Designing an antibody Fv against a Mobiluncus DUF2241 protein

The target is a DUF2241 domain-containing protein from Mobiluncus, possibly just one domain of it.

Target sequence: MSENATYEQMLAQINPRIGVEYVFASVTQLPPDVEPVALIREPEGITIGVTLEEAARAGLSTADPYTIITLSAPGSLDVVGLNSGIAQVLSSRSIPANIFSGIYHTHIFVPSKLANDAKAVLEDVSGQAKAWLDM

Starting Fv: VH: QVQLVQSGAEVKKPGASVKVSCKASGYTSTNLHAHWVRQAPGQGLEWMGRINIDDGETKYAPRLQDRVTMTRDTSTSTVYMELSSLRSEDTAVYYCARDQSLFSAFEYWGQGTTVTVSS VL: DVVMTQSPLSLPVTLGQPASISCKSSQSLLNSSGDRFLNWFQQRPGQSPRRLIYEASKRDSGVPDRFSGSGSGTDFTLKISRVEAEDVGVYYCMQFARPPATFGQGTRLEIK

Predicted structure:
Amino acid sequence: MSENATYEQMLAQINPRIGVEYVFASVTQLPPDVEPVALIREPEGITIGVTLEEAARAGLSTADPYTIITLSAPGSLDVVGLNSGIAQVLSSRSIPANIFSGIYHTHIFVPSKLANDAKAVLEDVSGQAKAWLDM
Amino acid sequence: QVQLVQSGAEVKKPGASVKVSCKASGYTSTNLHAHWVRQAPGQGLEWMGRINIDDGETKYAPRLQDRVTMTRDTSTSTVYMELSSLRSEDTAVYYCARDQSLFSAFEYWGQGTTVTVSS
Amino acid sequence: DVVMTQSPLSLPVTLGQPASISCKSSQSLLNSSGDRFLNWFQQRPGQSPRRLIYEASKRDSGVPDRFSGSGSGTDFTLKISRVEAEDVGVYYCMQFARPPATFGQGTRLEIK
């Protein structure tokens, strides 16, 4: 992806991919033998995103799982408008989303029951962008 | 809450150019599109083109591609449409319209600008 | 270009009676997540167009619930359950699923 890609070019290349399920929990210390996909330190504790298997082994709730959707577009911290556009279209369908922008990819965690709907929405956003670029 | 205010009516001769402005006030997203749509007297709506407010990328209707230019000035929240080589058939009301989200297009409309092309 | 065909083009209606406007597209507008790219607009005499319906069936804020949109694929309908005097004007459907954006011809709604 070029550093000078237009907004439409970025949308056209997001290529959403459904991945595995996670749960989010707050812990006072990181449990042994987990490798969280996400970790945020807060004054109240450490928020971690872990697989269902990891959660079960660590005695954490496996209720209300989230599915990761990974985008191919780079997850630059200075990307303007991409995260807000994604959040708007998902919220317009009542799909909660946690957006984590990594250096190489943007990751979106949605309730697992809504993952296929979220992917379809993101595919339609990308398909629309491609249609306009080809015009 | 969002208002689009367009420049005033224009009277032009065939062969001239016209440039219409559209200024947004209120909250707007700069990474979405502004569109221009025209309406000849007694006729329907014709999409002319769009411009991305943030990066300035344009797409034009193929029938107008050789004569239309759209630009924007982000410091004043204004978009412009310029139509050259005017003909009597270009007599119309010209509207700007703005998107609100990726699936919510043409939500806000300007008041329209009448352009009359006559000898 | 996708051609949007409206019927009827002229629609005289008695106050308080229902009205129905058909819009047919020359290509399917259906996508993975539904019919996202079909809007309905109202243009009252002397005014700019106003969006009524987006995503085929969702009403904009401030649009009375007597307006409803339905349909999928190639066939779409705007209904007004009970026409009021303020509903006089021209109604347009528009697609933007397949660039360029294209409008129907318009349906002129008038009170008998």

The target's site is mostly helical, mixing hydrophobic residues (Tyr7, Val89, Val125, Trp132) with charged ones (Glu8, Arg93, Asp124). Numbering is sequential along each chain, and antibody residues are marked heavy-chain or light-chain. Structures and binding changes alike are computed predictions, not laboratory measurements.

1. Q: What do light-chain S33F and A97H do to the starting Fv?

A: Predicted affinity decreases, so the parent sequence stays. In CDR-L1, light-chain Phe33 lies against target Arg93, Asp117 and Val121 but lacks serine's side-chain hydrogen bond to Asp124. Light-chain His97 gains a backbone hydrogen bond to target Gln128, while light-chain Glu55 loses its salt bridge with target Arg93. The polar losses may outweigh the gains.

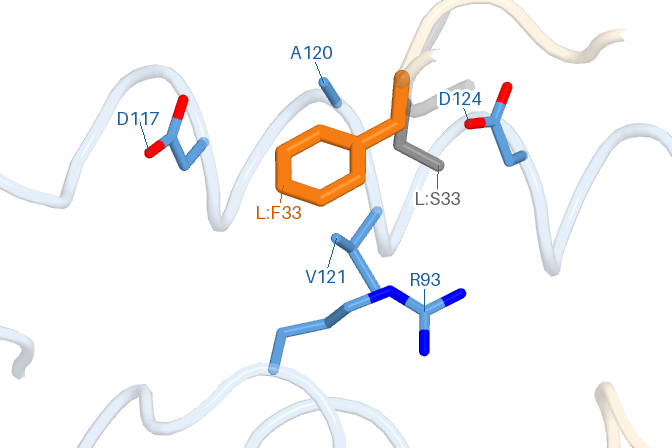
Light-chain S33F near target Arg93 and Asp124, with the old side chain gray, the new one orange and target residues blue. Only one of the repeated predictions is pictured each time, with dashes for its possible hydrogen bonds; only those that persist from model to model count as bonds in the text.

2. Q: How does a mutant with heavy-chain R50Y and light-chain R36K fare?

A: It is predicted to be very damaging and is dropped. In CDR-H2, heavy-chain Tyr50 still touches target Trp132 but cannot replace arginine's salt bridge with Glu8. Light-chain Lys36 loses contact with the like-charged target Arg93. The missing salt bridge is the likelier cause, though the substitutions come together.

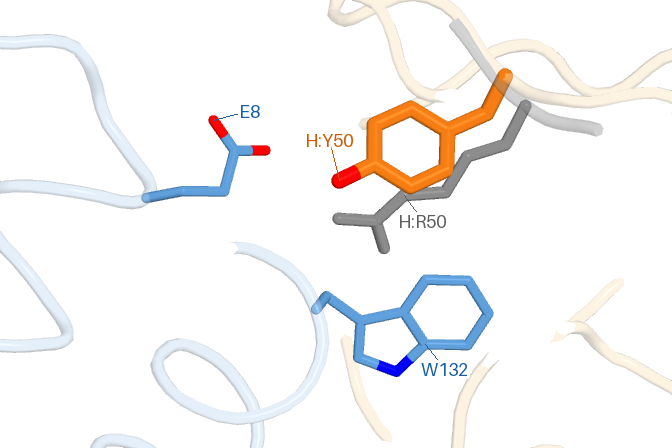
Heavy-chain R50Y beside target Glu8 and Trp132.

3. Q: What follows from light-chain S32H and F37T?

A: The pair is predicted to be tolerated, without gain, and the parent sequence stays. Light-chain His32 keeps serine's contacts and adds packing on target Glu123 and a hydrogen bond to Asp124. The smaller light-chain Thr37 only grazes target Gln128, where phenylalanine packs, so the effects may cancel.

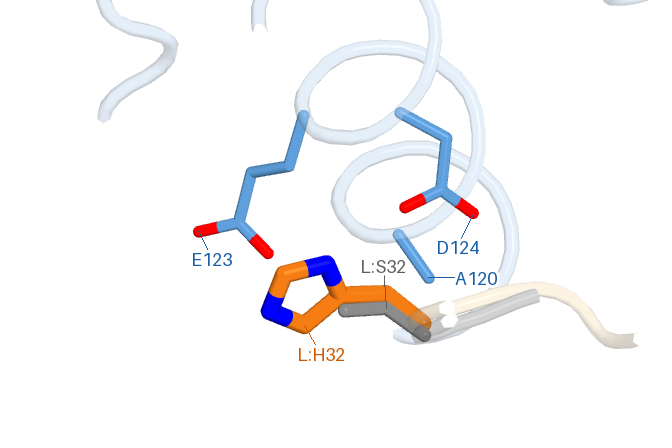
Light-chain S32H beside target Ala120, Glu123 and Asp124.

4. Q: What is the effect of light-chain N31S and S33N?

A: Predicted affinity is about unchanged, and neither is kept. Light-chain Ser31 gives up packing on target Asp124, and light-chain Asn33 loses the hydrogen bonds to it. Light-chain Arg36 now meets that aspartate, perhaps compensating.

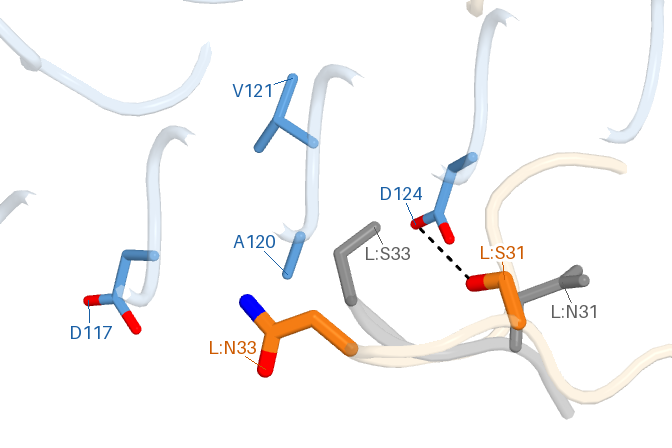
Light-chain N31S and S33N near target Ala120, Val121 and Asp124.

5. Q: What happens with heavy-chain D54F and A105P?

A: Predicted affinity increases, and this mutant becomes the parent sequence. Heavy-chain Phe54 rests on target Val80, a hydrophobic contact the aspartate lacks. Heavy-chain position 105 has no stable target contact before or after, though proline might stiffen CDR-H3. Either substitution could be responsible.

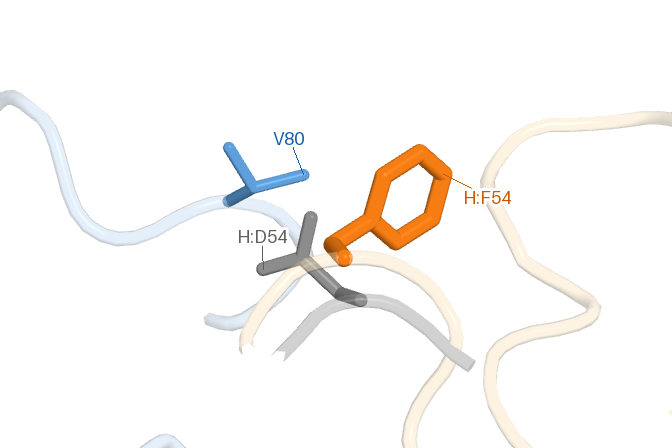
Heavy-chain D54F beside target Val80.

6. Q: How do heavy-chain D55L and K59Y fare?

A: The predicted effect is strongly negative, and both are discarded. In the parent sequence, heavy-chain Asp55 hydrogen-bonds to the backbone of target Tyr7, and heavy-chain Lys59 to that of target Trp132 and Leu133. Losing these bonds could matter, but the mutant cannot be placed reliably on the target, so its contacts are unknown.

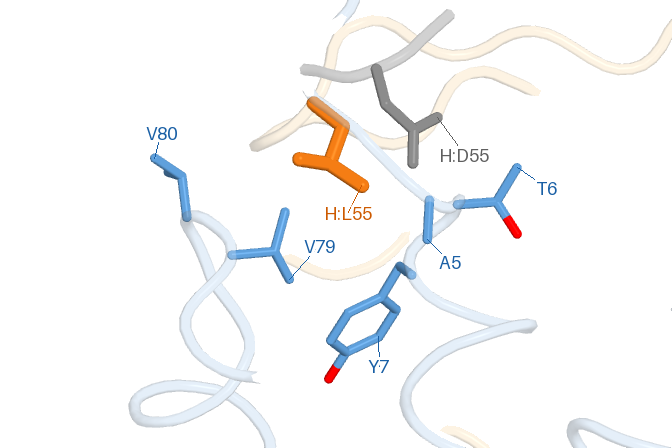
Heavy-chain D55L near target Thr6, Tyr7 and Val80.

7. Q: What comes of heavy-chain H33Y and L102Y?

A: The pair is predicted to be advantageous and joins the parent sequence. Heavy-chain Tyr33 keeps histidine's contact with target Tyr7 and adds a hydrogen bond to Glu8. In CDR-H3, heavy-chain Tyr102 stays on target Val89 and Val125 while trading Tyr7, Leu11 and Gly85 for Asp124 and Gln128. A ring with a polar tip plausibly suits this mixed surface, though neither substitution is tested alone.

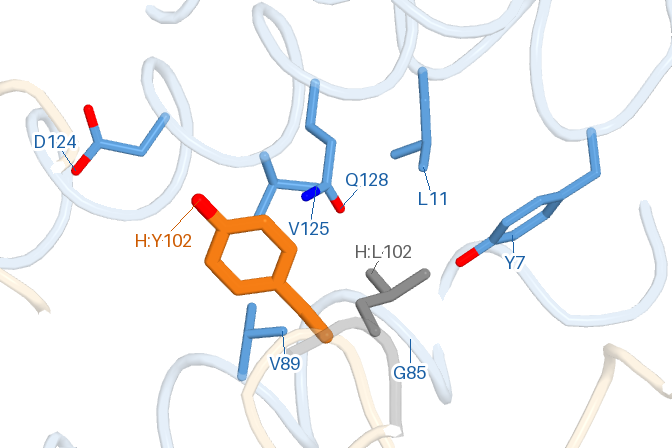
Heavy-chain L102Y among target Val89, Asp124, Val125 and Gln128.

8. Q: What do heavy-chain S101D and light-chain D35R do?

A: Predicted affinity is lower, so the parent sequence stands. Heavy-chain Asp101 keeps serine's contact with target Gln88 and adds Val89 packing, a Ser92 hydrogen bond and an Arg93 salt bridge. Light-chain position 35 switches its salt bridge from target Arg93 to Asp124, and its like-charge neighbor from Asp124 to Arg93. These contacts do not readily explain the decline.

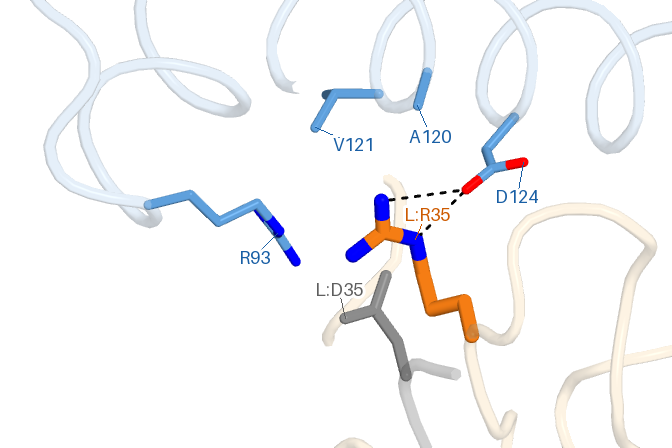
Light-chain D35R near target Arg93 and Asp124.

9. Q: What is the effect of heavy-chain R50S and Y102V?

A: Predicted affinity decreases sharply, and the mutant is dropped. Heavy-chain Ser50 retains contact with target Trp132 but forfeits the Glu8 salt bridge. Heavy-chain Val102 reaches only target Val89, losing Asp124, Val125 and Gln128. Lost charge and lost bulk may both contribute.

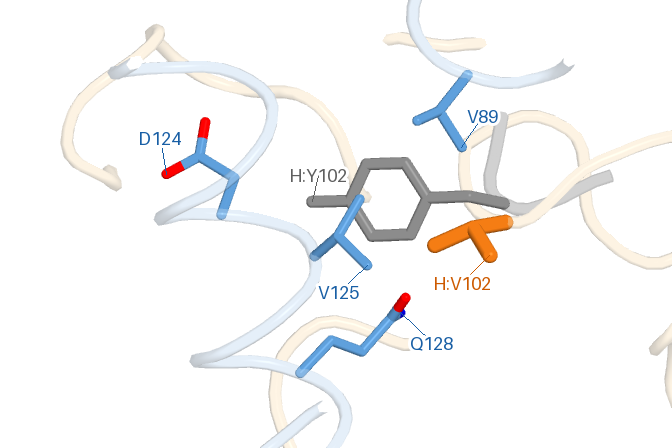
Heavy-chain Y102V among target Val89, Asp124, Val125 and Gln128.

10. Q: How do heavy-chain D55E and F103L fare with light-chain D35R?

A: The predicted effect is roughly neutral, and none is kept. Heavy-chain Glu55 preserves the hydrogen bond to target Tyr7's backbone. Heavy-chain Leu103 stays on target Val89 but exchanges Ser92 and Arg93 for Asp124, Val125 and Gln128. Light-chain Arg35 pairs with target Asp117 and Asp124, but faces Arg93 with a like charge instead of a salt bridge. These trades may balance.

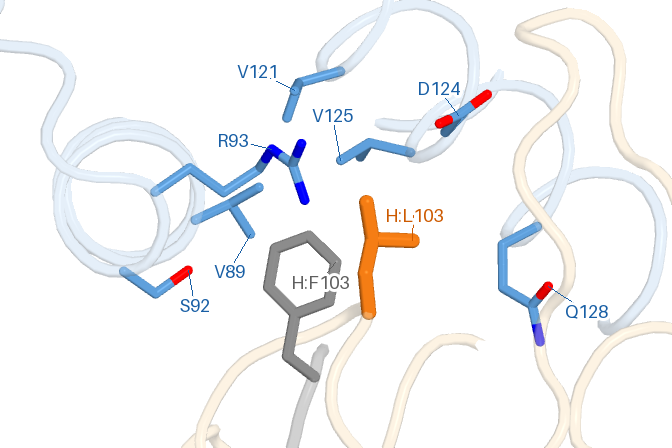
Heavy-chain F103L among target Val89, Arg93, Val125 and Gln128.

11. Q: What do light-chain N31S and S33N do in the current parent sequence?

A: Here the predicted effect is negative, and they are discarded. Both original residues hydrogen-bond to target Asp124. Light-chain Ser31 hardly reaches it, and light-chain Asn33 merely rests against it and target Ala120. Unlike in mutant 4, light-chain Arg36 shows no compensating contact, which may explain the difference.

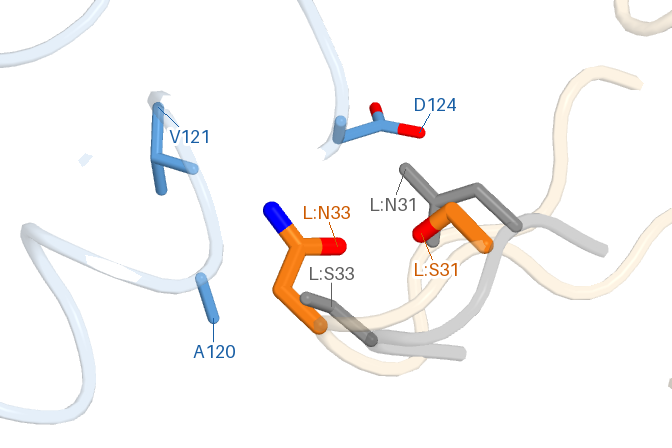
Light-chain N31S and S33N beside target Ala120, Val121 and Asp124.

12. Q: What follows from heavy-chain R50V and light-chain S33Y?

A: Predicted affinity is much lower, so the parent sequence stays. Heavy-chain Val50 touches target Trp132 but offers Glu8 no charge. Light-chain Tyr33 swaps the hydrogen bond to target Asp124 for packing on Arg93, Asp117, Ala120 and Val121. As in mutants 2 and 9, the lost salt bridge is the main suspect.

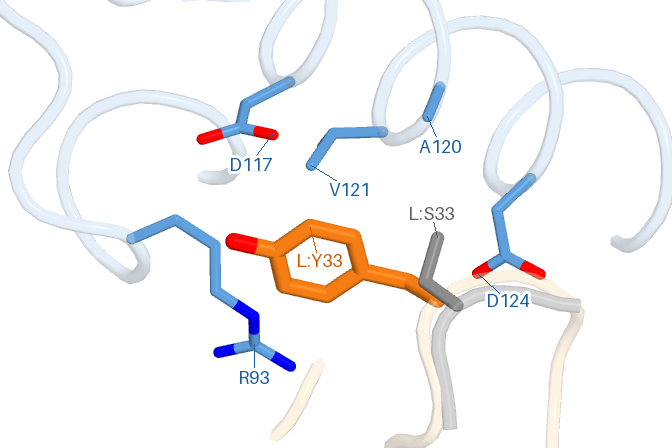
Light-chain S33Y near target Arg93, Asp117 and Asp124.

13. Q: What happens with heavy-chain E57Y and light-chain S33H?

A: This mutant is predicted to be damaging and is set aside. Heavy-chain Tyr57 keeps contact with target Thr6 and adds Leu133. Light-chain His33 hydrogen-bonds to target Arg93 instead of Asp124 and leans on Asp117 and Val121. Packing grows at both positions, and the contacts give no clear cause.

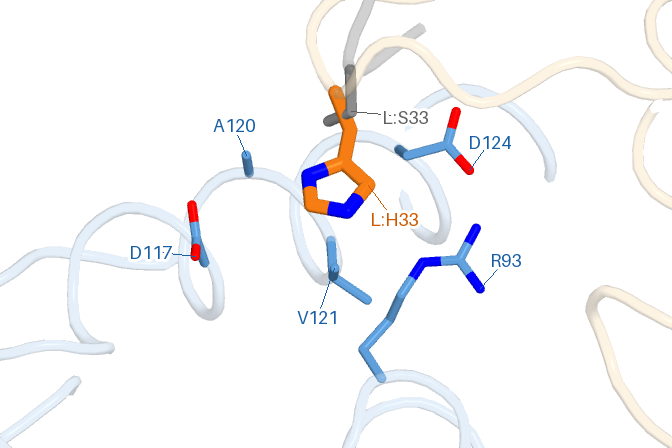
Light-chain S33H near target Arg93, Val121 and Asp124.

14. Q: What comes of heavy-chain S101D and F103L with light-chain R36S?

A: The predicted effect is positive, and all three enter the parent sequence. Heavy-chain Asp101 again adds a hydrogen bond to target Ser92 and a salt bridge with Arg93. Heavy-chain Leu103 leaves target Val89 and Ser92 for Asp124, Val125 and Gln128, possibly making room for its acidic neighbor. Light-chain position 36 has no stable contact either way. Both heavy-chain substitutions appear separately in earlier mutants without a gain, so context seems to matter.

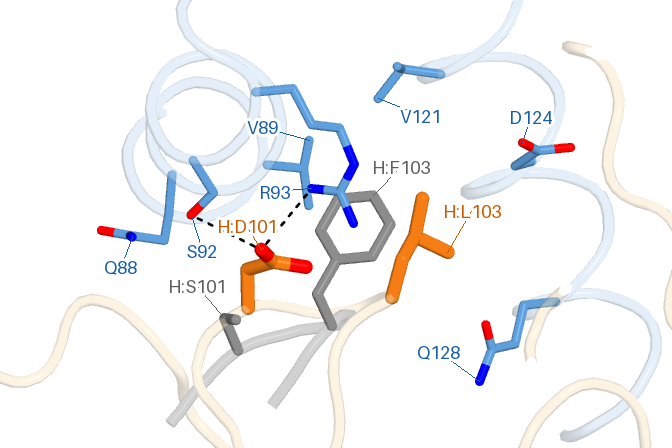
Heavy-chain S101D and F103L near target Ser92, Arg93, Asp124 and Gln128.

15. Q: How do heavy-chain R50Y and L103Y fare with light-chain S33I?

A: Predicted affinity decreases greatly, and none is kept. Heavy-chain Tyr50 again lacks the salt bridge with target Glu8. Heavy-chain Tyr103 hydrogen-bonds to target Asp124 but leaves Val125 and Gln128, while heavy-chain Asp101 loses its bond to target Ser92. Light-chain Ile33 settles against target Ala120, which serine only brushes. The lost charge probably weighs most.

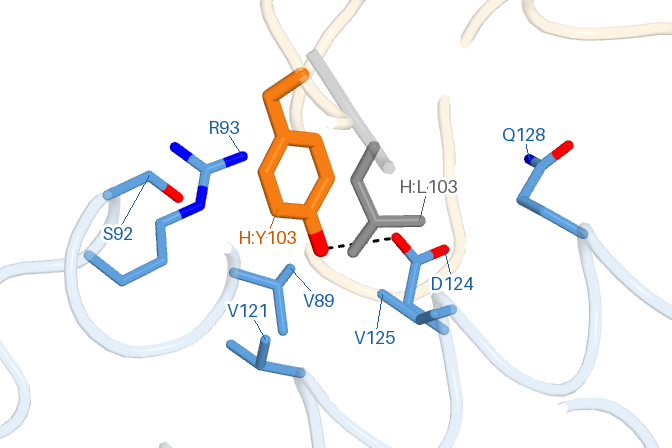
Heavy-chain L103Y among target Val89, Arg93 and Asp124.

The best design is mutant 14, with a confidently modelled interface and far higher predicted affinity than the starting Fv. It carries heavy-chain H33Y, D54F, S101D, L102Y, F103L and A105P, plus light-chain R36S.

Final Fv: VH: QVQLVQSGAEVKKPGASVKVSCKASGYTSTNLYAHWVRQAPGQGLEWMGRINIFDGETKYAPRLQDRVTMTRDTSTSTVYMELSSLRSEDTAVYYCARDQDYLSPFEYWGQGTTVTVSS VL: DVVMTQSPLSLPVTLGQPASISCKSSQSLLNSSGDSFLNWFQQRPGQSPRRLIYEASKRDSGVPDRFSGSGSGTDFTLKISRVEAEDVGVYYCMQFARPPATFGQGTRLEIK

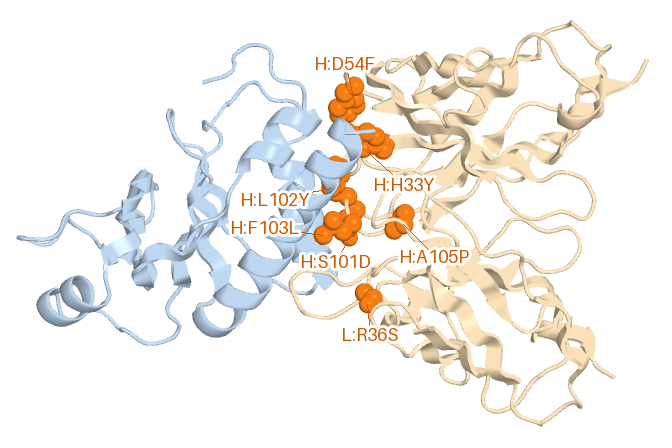
The final complex, with the target pale blue, the binder pale orange and side chains that differ from the start as orange spheres.

The predictions favor a binder that answers the target's charges. Heavy-chain Arg50 pairs with target Glu8, and every mutant replacing it has much lower predicted affinity, although each carries other substitutions. Acidic heavy-chain Asp101 and light-chain Glu55 meet target Arg93, while small polar residues at light-chain positions 31 to 33 face target Asp124.

Around these, the predictions favor aromatic heavy-chain Tyr33 and Phe54 on target Tyr7 and Val80, and bulky heavy-chain Tyr102 with aliphatic Leu103 over target Val125 and Gln128. Heavy-chain Trp47 and light-chain Phe96 and Pro99 give target Trp132 hydrophobic cover, and heavy-chain Lys59 bonds to its backbone.

The predictions argue against removing the charge at heavy-chain position 50, replacing heavy-chain Asp55 and Lys59 together, or putting a bulky residue at light-chain position 33, though no substitution is tested alone.